The target is a FeoA domain from Peptoniphilus, a member of a family of small proteins associated with bacterial ferrous iron uptake. Its site is a largely nonpolar surface, edged with charged side chains, that includes both ends of the chain.

Target sequence: MLSLLMAPLNVNFKILRVKTLRNSDVTESHLANLGFVKGAVIKVVNENDGNLIVSIKDARVAIGKDIAKKIMVEEM

Starting minibinder, 75 residues long: SYNGLVRKNLTLRYEGVKNILTDDLYREAKKLGATIKEDKKNGLVTFPVYAKSEKDAEEIIRSLIRLVAKKKAQQ

In silico complex, binder last:
Amino acid sequence: MLSLLMAPLNVNFKILRVKTLRNSDVTESHLANLGFVKGAVIKVVNENDGNLIVSIKDARVAIGKDIAKKIMVEEM
Amino acid sequence: SYNGLVRKNLTLRYEGVKNILTDDLYREAKKLGATIKEDKKNGLVTFPVYAKSEKDAEEIIRSLIRLVAKKKAQQ
Repeated sequence: MLSLLMAPLNVNFKILRVKTLRNSDVTESHLANLGFVKGAVIKVVNENDGNLIVSIKDARVAIGKDIAKKIMVEEM
Repeated sequence: SYNGLVRKNLTLRYEGVKNILTDDLYREAKKLGATIKEDKKNGLVTFPVYAKSEKDAEEIIRSLIRLVAKKKAQQ
């Protein structure tokens, strides 16, 4: 089990869980609306300005490292 | 593609794995059939993998991912 922050590039992973963000219930709901939910397939494509660029649901989303650290994944 | 072999790379961001780039990691990766190439200029670490089939290459890649996860957990 890895956090998304440590995931290899361009390898599909399955989201196991999104850890609780103590000061940001809105952030967790926003992430779920973007598709960051248990069972979703995710791939880190690149890094830009300290953000990870991820592919999820065939869309590209930039997320900060503090958020990426909370997304736990497993190899498919 | 290389003398009838399938070639794949496992690529990680250097900053994600720099604390586990030890002789032990190099040795264990070699036992799995991979070398480690550090590309500090581009901020990457690559594990080139060669195997006789796509399936075999994917199994080695999965084993390398588990090795990385194990070493990170031991920190």

The binder's first strand runs past target Pro8 and Leu9 and reaches toward Glu47, while its second helix faces target Leu2, Met6, Phe13 and Glu75. All structures here, and all verdicts on whether binding improves, declines or holds, are computed rather than measured. Each mutant is made from, and compared with, the best design so far, called the incumbent.

Changing binder Lys72 to Leu is predicted to strengthen binding greatly. Both side chains reach from the second helix to target Met6, but lysine brings a charge toward that greasy methionine, whereas leucine offers only hydrocarbon. The better chemical match probably explains the gain, and this mutant becomes the incumbent.

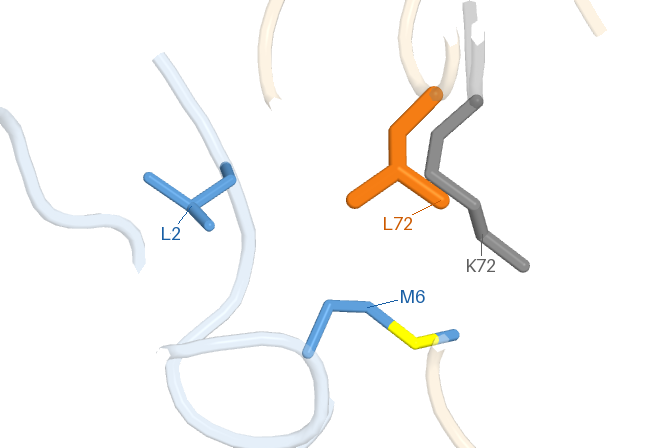
Lys72 to Leu near target Leu2 and Met6, with the old side chain gray, the new one orange and target residues blue. In every panel, a dashed line is a polar contact in that particular model; some don't hold up in repeat predictions, and the text doesn't count them.

With Thr11 to Met, Leu12 to Ser and Arg13 to Glu in the binder's first strand, predicted affinity is far lower. In the incumbent, Thr11 shares a backbone hydrogen bond with target Leu9, Leu12 rests on target Pro8, and Arg13 forms a salt bridge with target Glu47. The mutant cannot be placed reliably on the target, and the three effects cannot be separated.

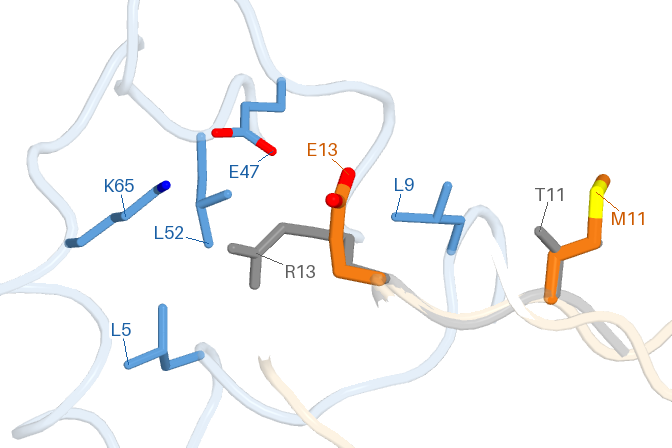
Arg13 to Glu and Thr11 to Met, overlaid on the incumbent's pose, with target Leu5, Leu9, Glu47, Leu52 and Lys65.

Combining Arg66 to Lys, Ala69 to Tyr and Leu72 to Phe in the binder's second helix is predicted to weaken binding severely. The original residues meet target Glu75, Leu2 and Met6, respectively. Two aromatic rings may be too bulky where alanine and leucine fit, although the mutant yields no dependable pose in which to check this. The incumbent stays.

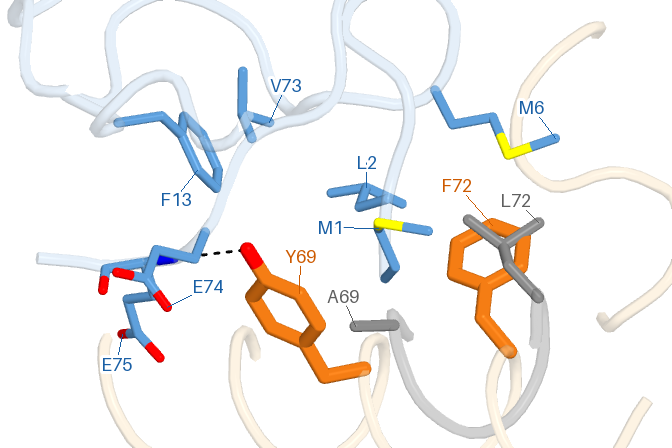
Ala69 to Tyr and Leu72 to Phe, with target residues including Leu2, Met6, Phe13 and Glu75.

On its own, binder Arg13 to Glu lowers predicted affinity sharply. Besides pairing with target Glu47, the arginine hydrogen-bonds to the backbone of target Leu5 and lies against Leu9 and Leu52. Glutamate is shorter, cannot donate that hydrogen bond and would face a like charge, which plausibly explains why no convincing complex emerges.

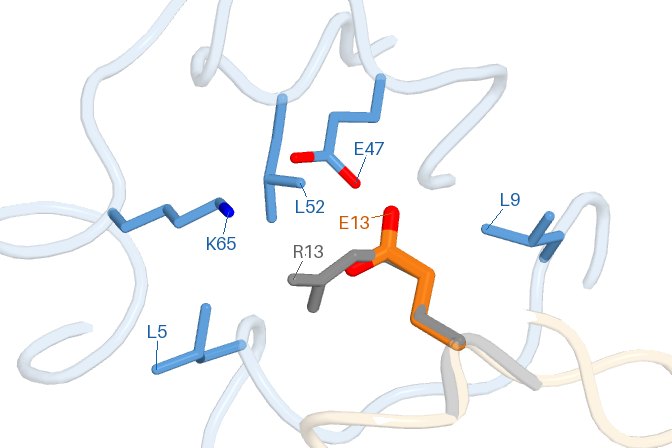
Arg13 to Glu, overlaid on the incumbent's pose, among target Leu5, Leu9, Glu47, Leu52 and Lys65.

A mutant carrying Leu44 to Phe, Arg62 to Leu and Arg66 to Glu is expected to bind far more weakly. Binder Leu44, in the third strand, only grazes target Leu9, as binder Arg62 does target Met76. Glutamate at 66 could turn attraction to target Glu75 into repulsion, but with three substitutions and no trustworthy pose, that remains a guess.

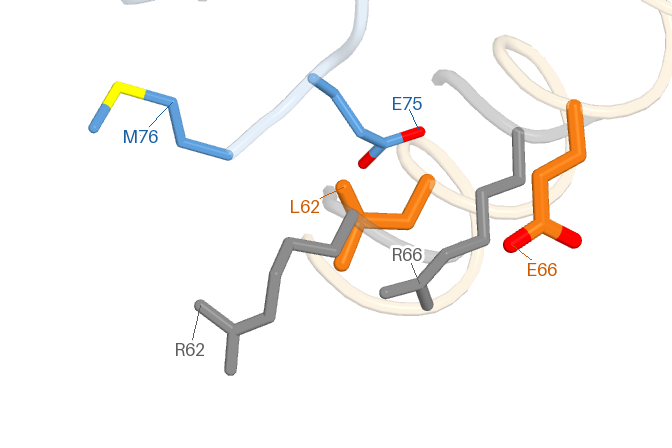
Arg66 to Glu and Arg62 to Leu beside target Glu75 and Met76.

The substitution Gly16 to Ser, in a binder loop, is predicted to strengthen binding. Glycine, lacking a side chain, hardly reaches target Leu5 and Met6. Serine sits against Met6 and hydrogen-bonds to the Leu5 backbone, so a small side chain seems to fill a gap here. Ser16 joins Leu72 in the incumbent.

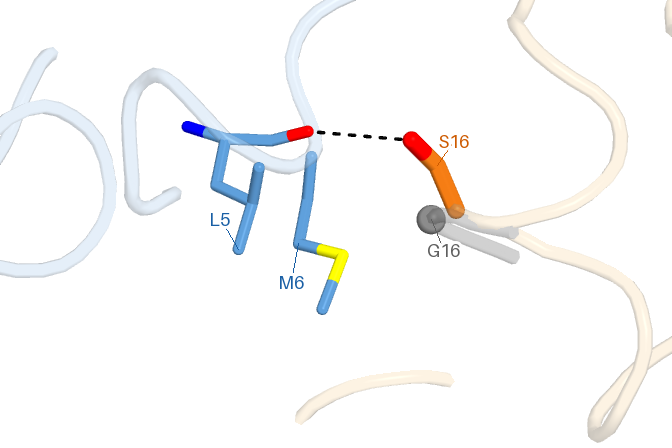
Gly16 to Ser beside target Leu5 and Met6.

When binder Arg13 to Glu is made in this new background, predicted affinity is again far lower. The arginine's salt bridge, hydrogen bond and nonpolar contacts give way to an uncertain placement. Nearby target Lys65 might seem to invite a negative charge, but it evidently does not compensate, and neither does binder Ser16.

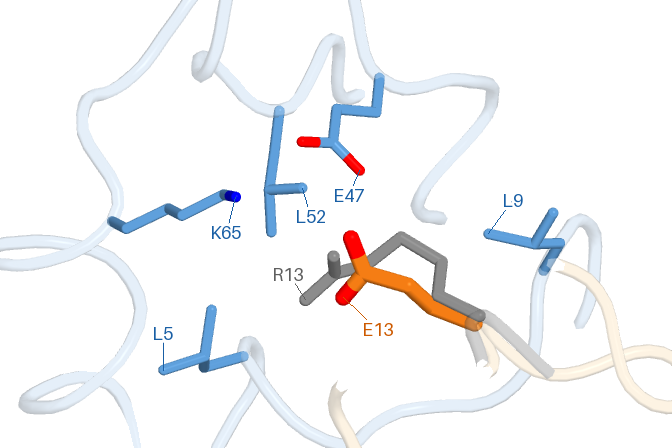
Arg13 to Glu, overlaid on the pose of the Ser16 design, with target Leu5, Leu9, Glu47, Leu52 and Lys65.

Together, binder Leu12 to Phe, Ser16 to Ala and Lys31 to Ile give higher predicted affinity. The phenylalanine covers target Ala7 as well as Pro8, and binder Ile65 now also reaches Pro8. Ala16 loses serine's hydrogen bond but still meets target Met6, suggesting that the bond is dispensable. Position 31, in the first helix, has no lasting target contact before or after. Aromatic rings often stack well on proline, yet no single substitution can take the credit, and all three pass into the incumbent.

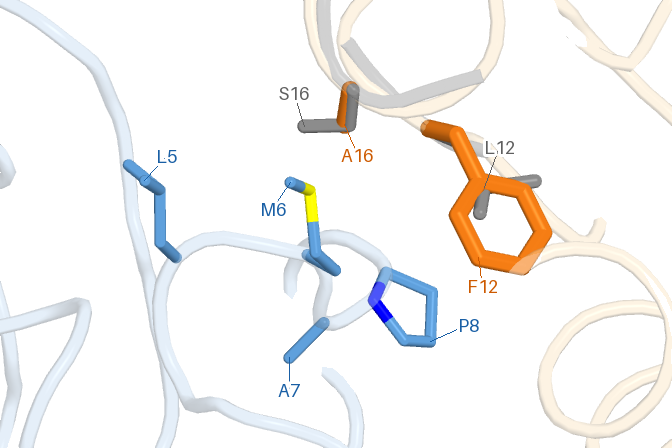
Leu12 to Phe and Ser16 to Ala along target Leu5, Met6, Ala7 and Pro8.

Binder Ile65 to Glu is predicted to weaken binding drastically. The isoleucine projects from the second helix onto target Pro8 and Phe13, and the mutant has no reliable pose. Burying a carboxylate against these nonpolar rings would probably strip away its water while offering little in return.

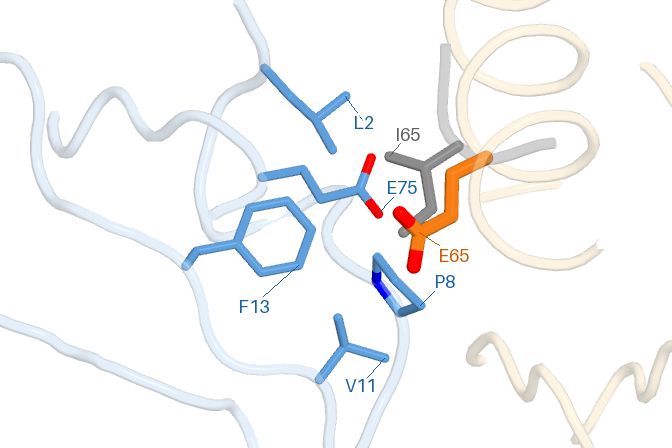
Ile65 to Glu amid target Leu2, Pro8, Val11, Phe13 and Glu75.

For binder Ala16 to Gly, Arg62 to Lys and Ile65 to Lys, predicted affinity falls steeply. Lys65 leaves target Pro8 and Phe13 for Val11 and a salt bridge with Glu75, while binder Arg66 loses its own bridge to that residue. Gly16 merely brushes the target, and Lys62 makes no consistent contact. A new charge pair appears to be a poor exchange for nonpolar packing.

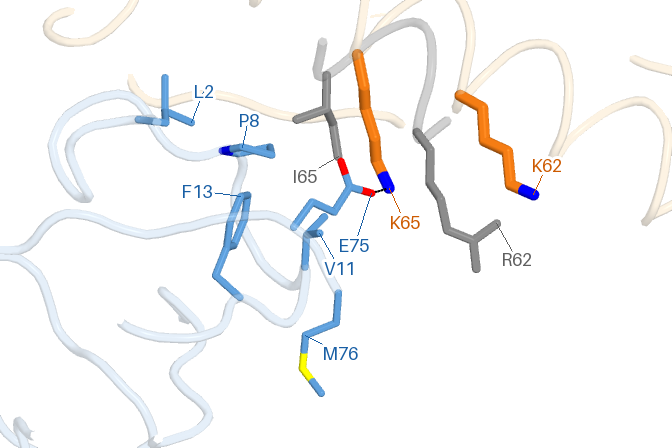
Ile65 to Lys and Arg62 to Lys, with target residues including Pro8, Val11, Phe13 and Glu75.

The binder substitutions Phe12 to Ile, Leu44 to Arg and Arg66 to Ile are predicted to weaken binding. Ile12 keeps target Pro8 but misses Ala7, Ile66 touches target Glu75 without a salt bridge, and binder Ile65 slips off Pro8. Arg44 gains packing against target Leu9 and a hydrogen bond to target Asn46, apparently too little to offset the losses. None is kept.

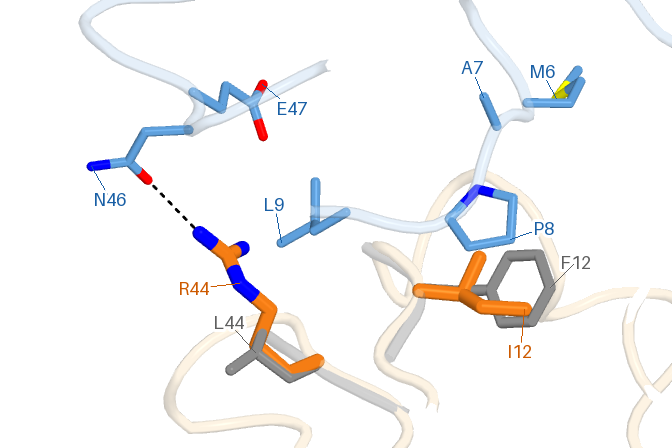
Phe12 to Ile and Leu44 to Arg, with target residues including Ala7, Pro8, Leu9 and Asn46.

Changing binder Phe12 to His, Arg13 to Thr and Ile65 to Thr leaves predicted affinity much lower. The binder adopts a different pose, with His12 on target Val61 and Ala62, Thr13 hydrogen-bonded to the backbone of target Ala62 and Gly64, and Thr65 on target Ile53 and Arg60. These new contacts probably reflect the loss of the side chains that held it at the original site.

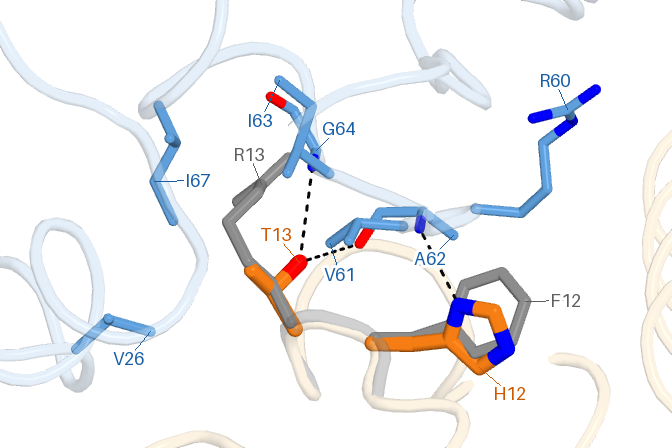
Arg13 to Thr and Phe12 to His, with the incumbent overlaid on the mutant's pose, near target residues including Val26, Val61, Ala62 and Gly64.

A mutant with Leu10 to Phe, Ala16 to Trp and Ile65 to Asp is computed to bind far less tightly. In the incumbent, binder Leu10 and Ile65 both touch target Pro8, and Ala16 meets target Met6. No credible pose remains. Aspartate may repeat the trouble with glutamate at 65, and tryptophan may overfill the space at 16, while the effect of Phe10 is unknown.

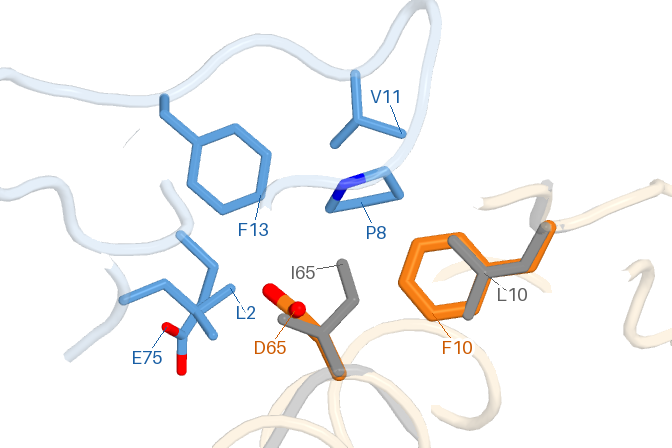
Ile65 to Asp and Leu10 to Phe, overlaid on the incumbent's pose, with target Leu2, Pro8, Val11, Phe13 and Glu75.

Binder Lys71 to Leu leaves predicted affinity about the same. Neither side chain has a steady hold on the target. The identical exchange matters greatly at neighboring position 72, presumably because one step along a helix turns a side chain by about a hundred degrees. The incumbent keeps Lys71.

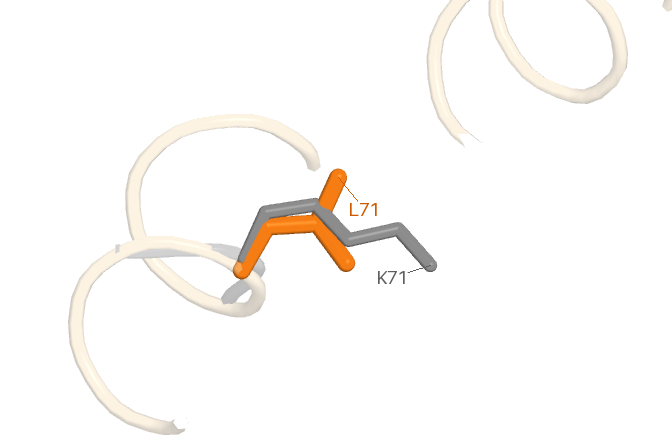
Lys71 to Leu, with no target residue close enough to be drawn.

With binder Arg62 to Ile, predicted binding is essentially unchanged. Arginine skims target Met76, and isoleucine skims both Glu75 and Met76. This helix position seems too peripheral for the difference in charge to count, and the substitution is not carried forward.

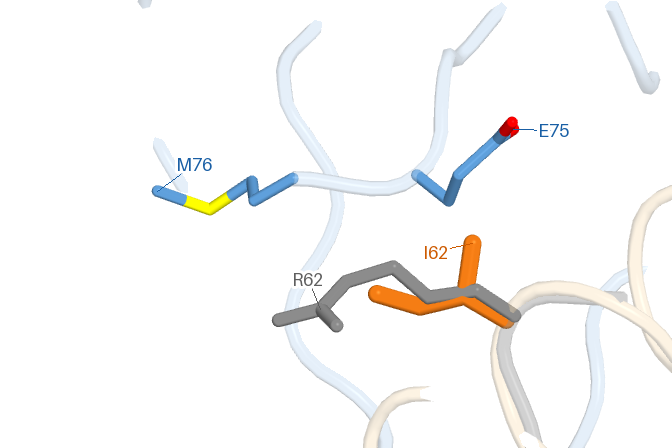
Arg62 to Ile near target Glu75 and Met76.

Making Phe12 to Leu, Ala16 to Thr and Leu72 to Lys in the binder is predicted to weaken binding greatly. Leu12 gives up target Ala7, and binder Arg13 loses touch with target Leu52, though Thr16 and Lys72 both still meet target Met6. The earlier direct comparison at 72 makes lysine a likely contributor, a reminder that touching a residue differs from suiting it.

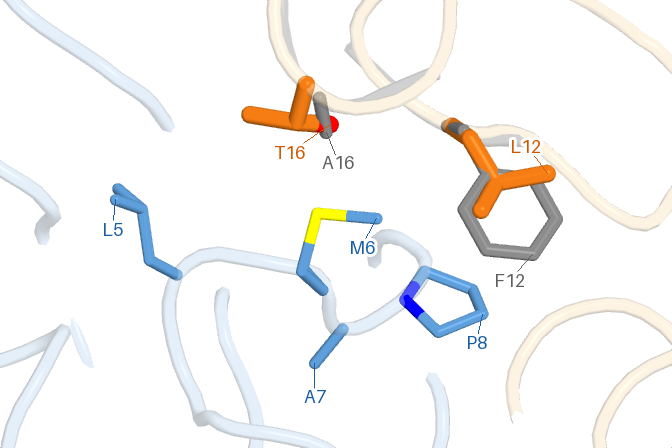
Phe12 to Leu and Ala16 to Thr along target Leu5, Met6, Ala7 and Pro8.

Binder Arg66 to Lys roughly preserves predicted affinity. Lysine still lies against target Glu75 but forms no salt bridge, so that bridge seems to add little. This also points to Tyr69, Phe72 or both as the problem in the earlier mutant containing Lys66. Arg66 stays.

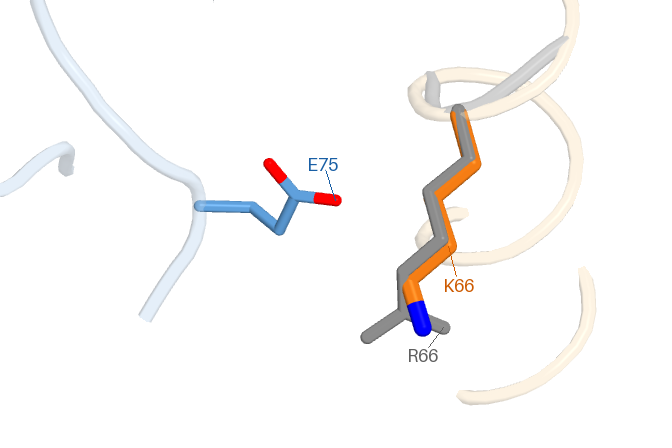
Arg66 to Lys beside target Glu75.

Changing binder Thr11 to Tyr makes no appreciable difference to predicted binding. The backbone hydrogen bond with target Leu9 persists, as it does not involve the side chain. Tyrosine also leans on Leu9, and the contacts do not explain why this brings no gain. Thr11 is retained.

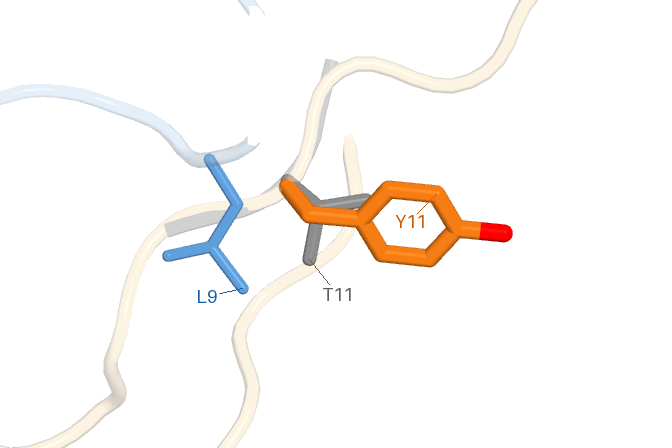
Thr11 to Tyr beside target Leu9.

The best design overall is therefore the incumbent carrying Leu12 to Phe, Gly16 to Ala, Lys31 to Ile and Lys72 to Leu. Its predicted affinity is far higher than that of the start, and its interface is modelled with confidence.

Final sequence: SYNGLVRKNLTFRYEAVKNILTDDLYREAKILGATIKEDKKNGLVTFPVYAKSEKDAEEIIRSLIRLVAKKLAQQ

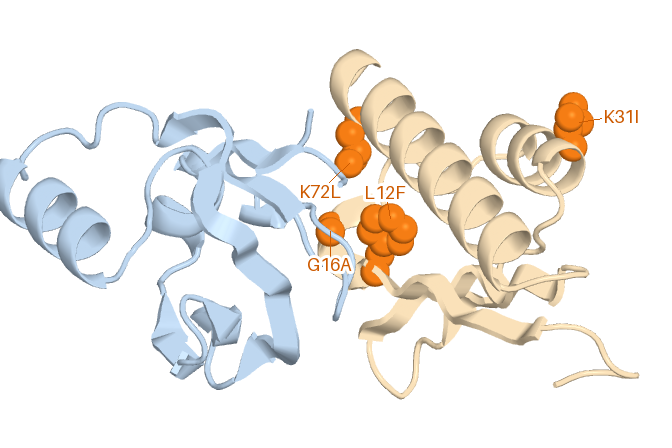
The whole final complex, with the target pale blue, the binder pale orange and the side chains that differ from the start as orange spheres.

Against this target, the predictions favor nonpolar coverage combined with one well-placed arginine. Single substitutions give the clearest support to three binder residues: Arg13, which pairs with target Glu47 and bonds to the Leu5 backbone; Ile65, on target Pro8 and Phe13; and Leu72, on target Met6. They also support a small side chain at 16 over glycine, with serine tested alone and alanine present in the best design. Phenylalanine at 12, over target Ala7 and Pro8, and a compact alanine at 69, against target Leu2, look favorable, though only from combined substitutions. Binder Leu10 and the backbone of residue 11 complete the strand's contacts, while the side chains at 11, 62, 66 and 71 each tolerate the replacement tested alone.

The predictions argue against glutamate at 13, charged or polar residues at 65 and lysine at 72, and more tentatively against bulky aromatic rings at 16, 69 and 72.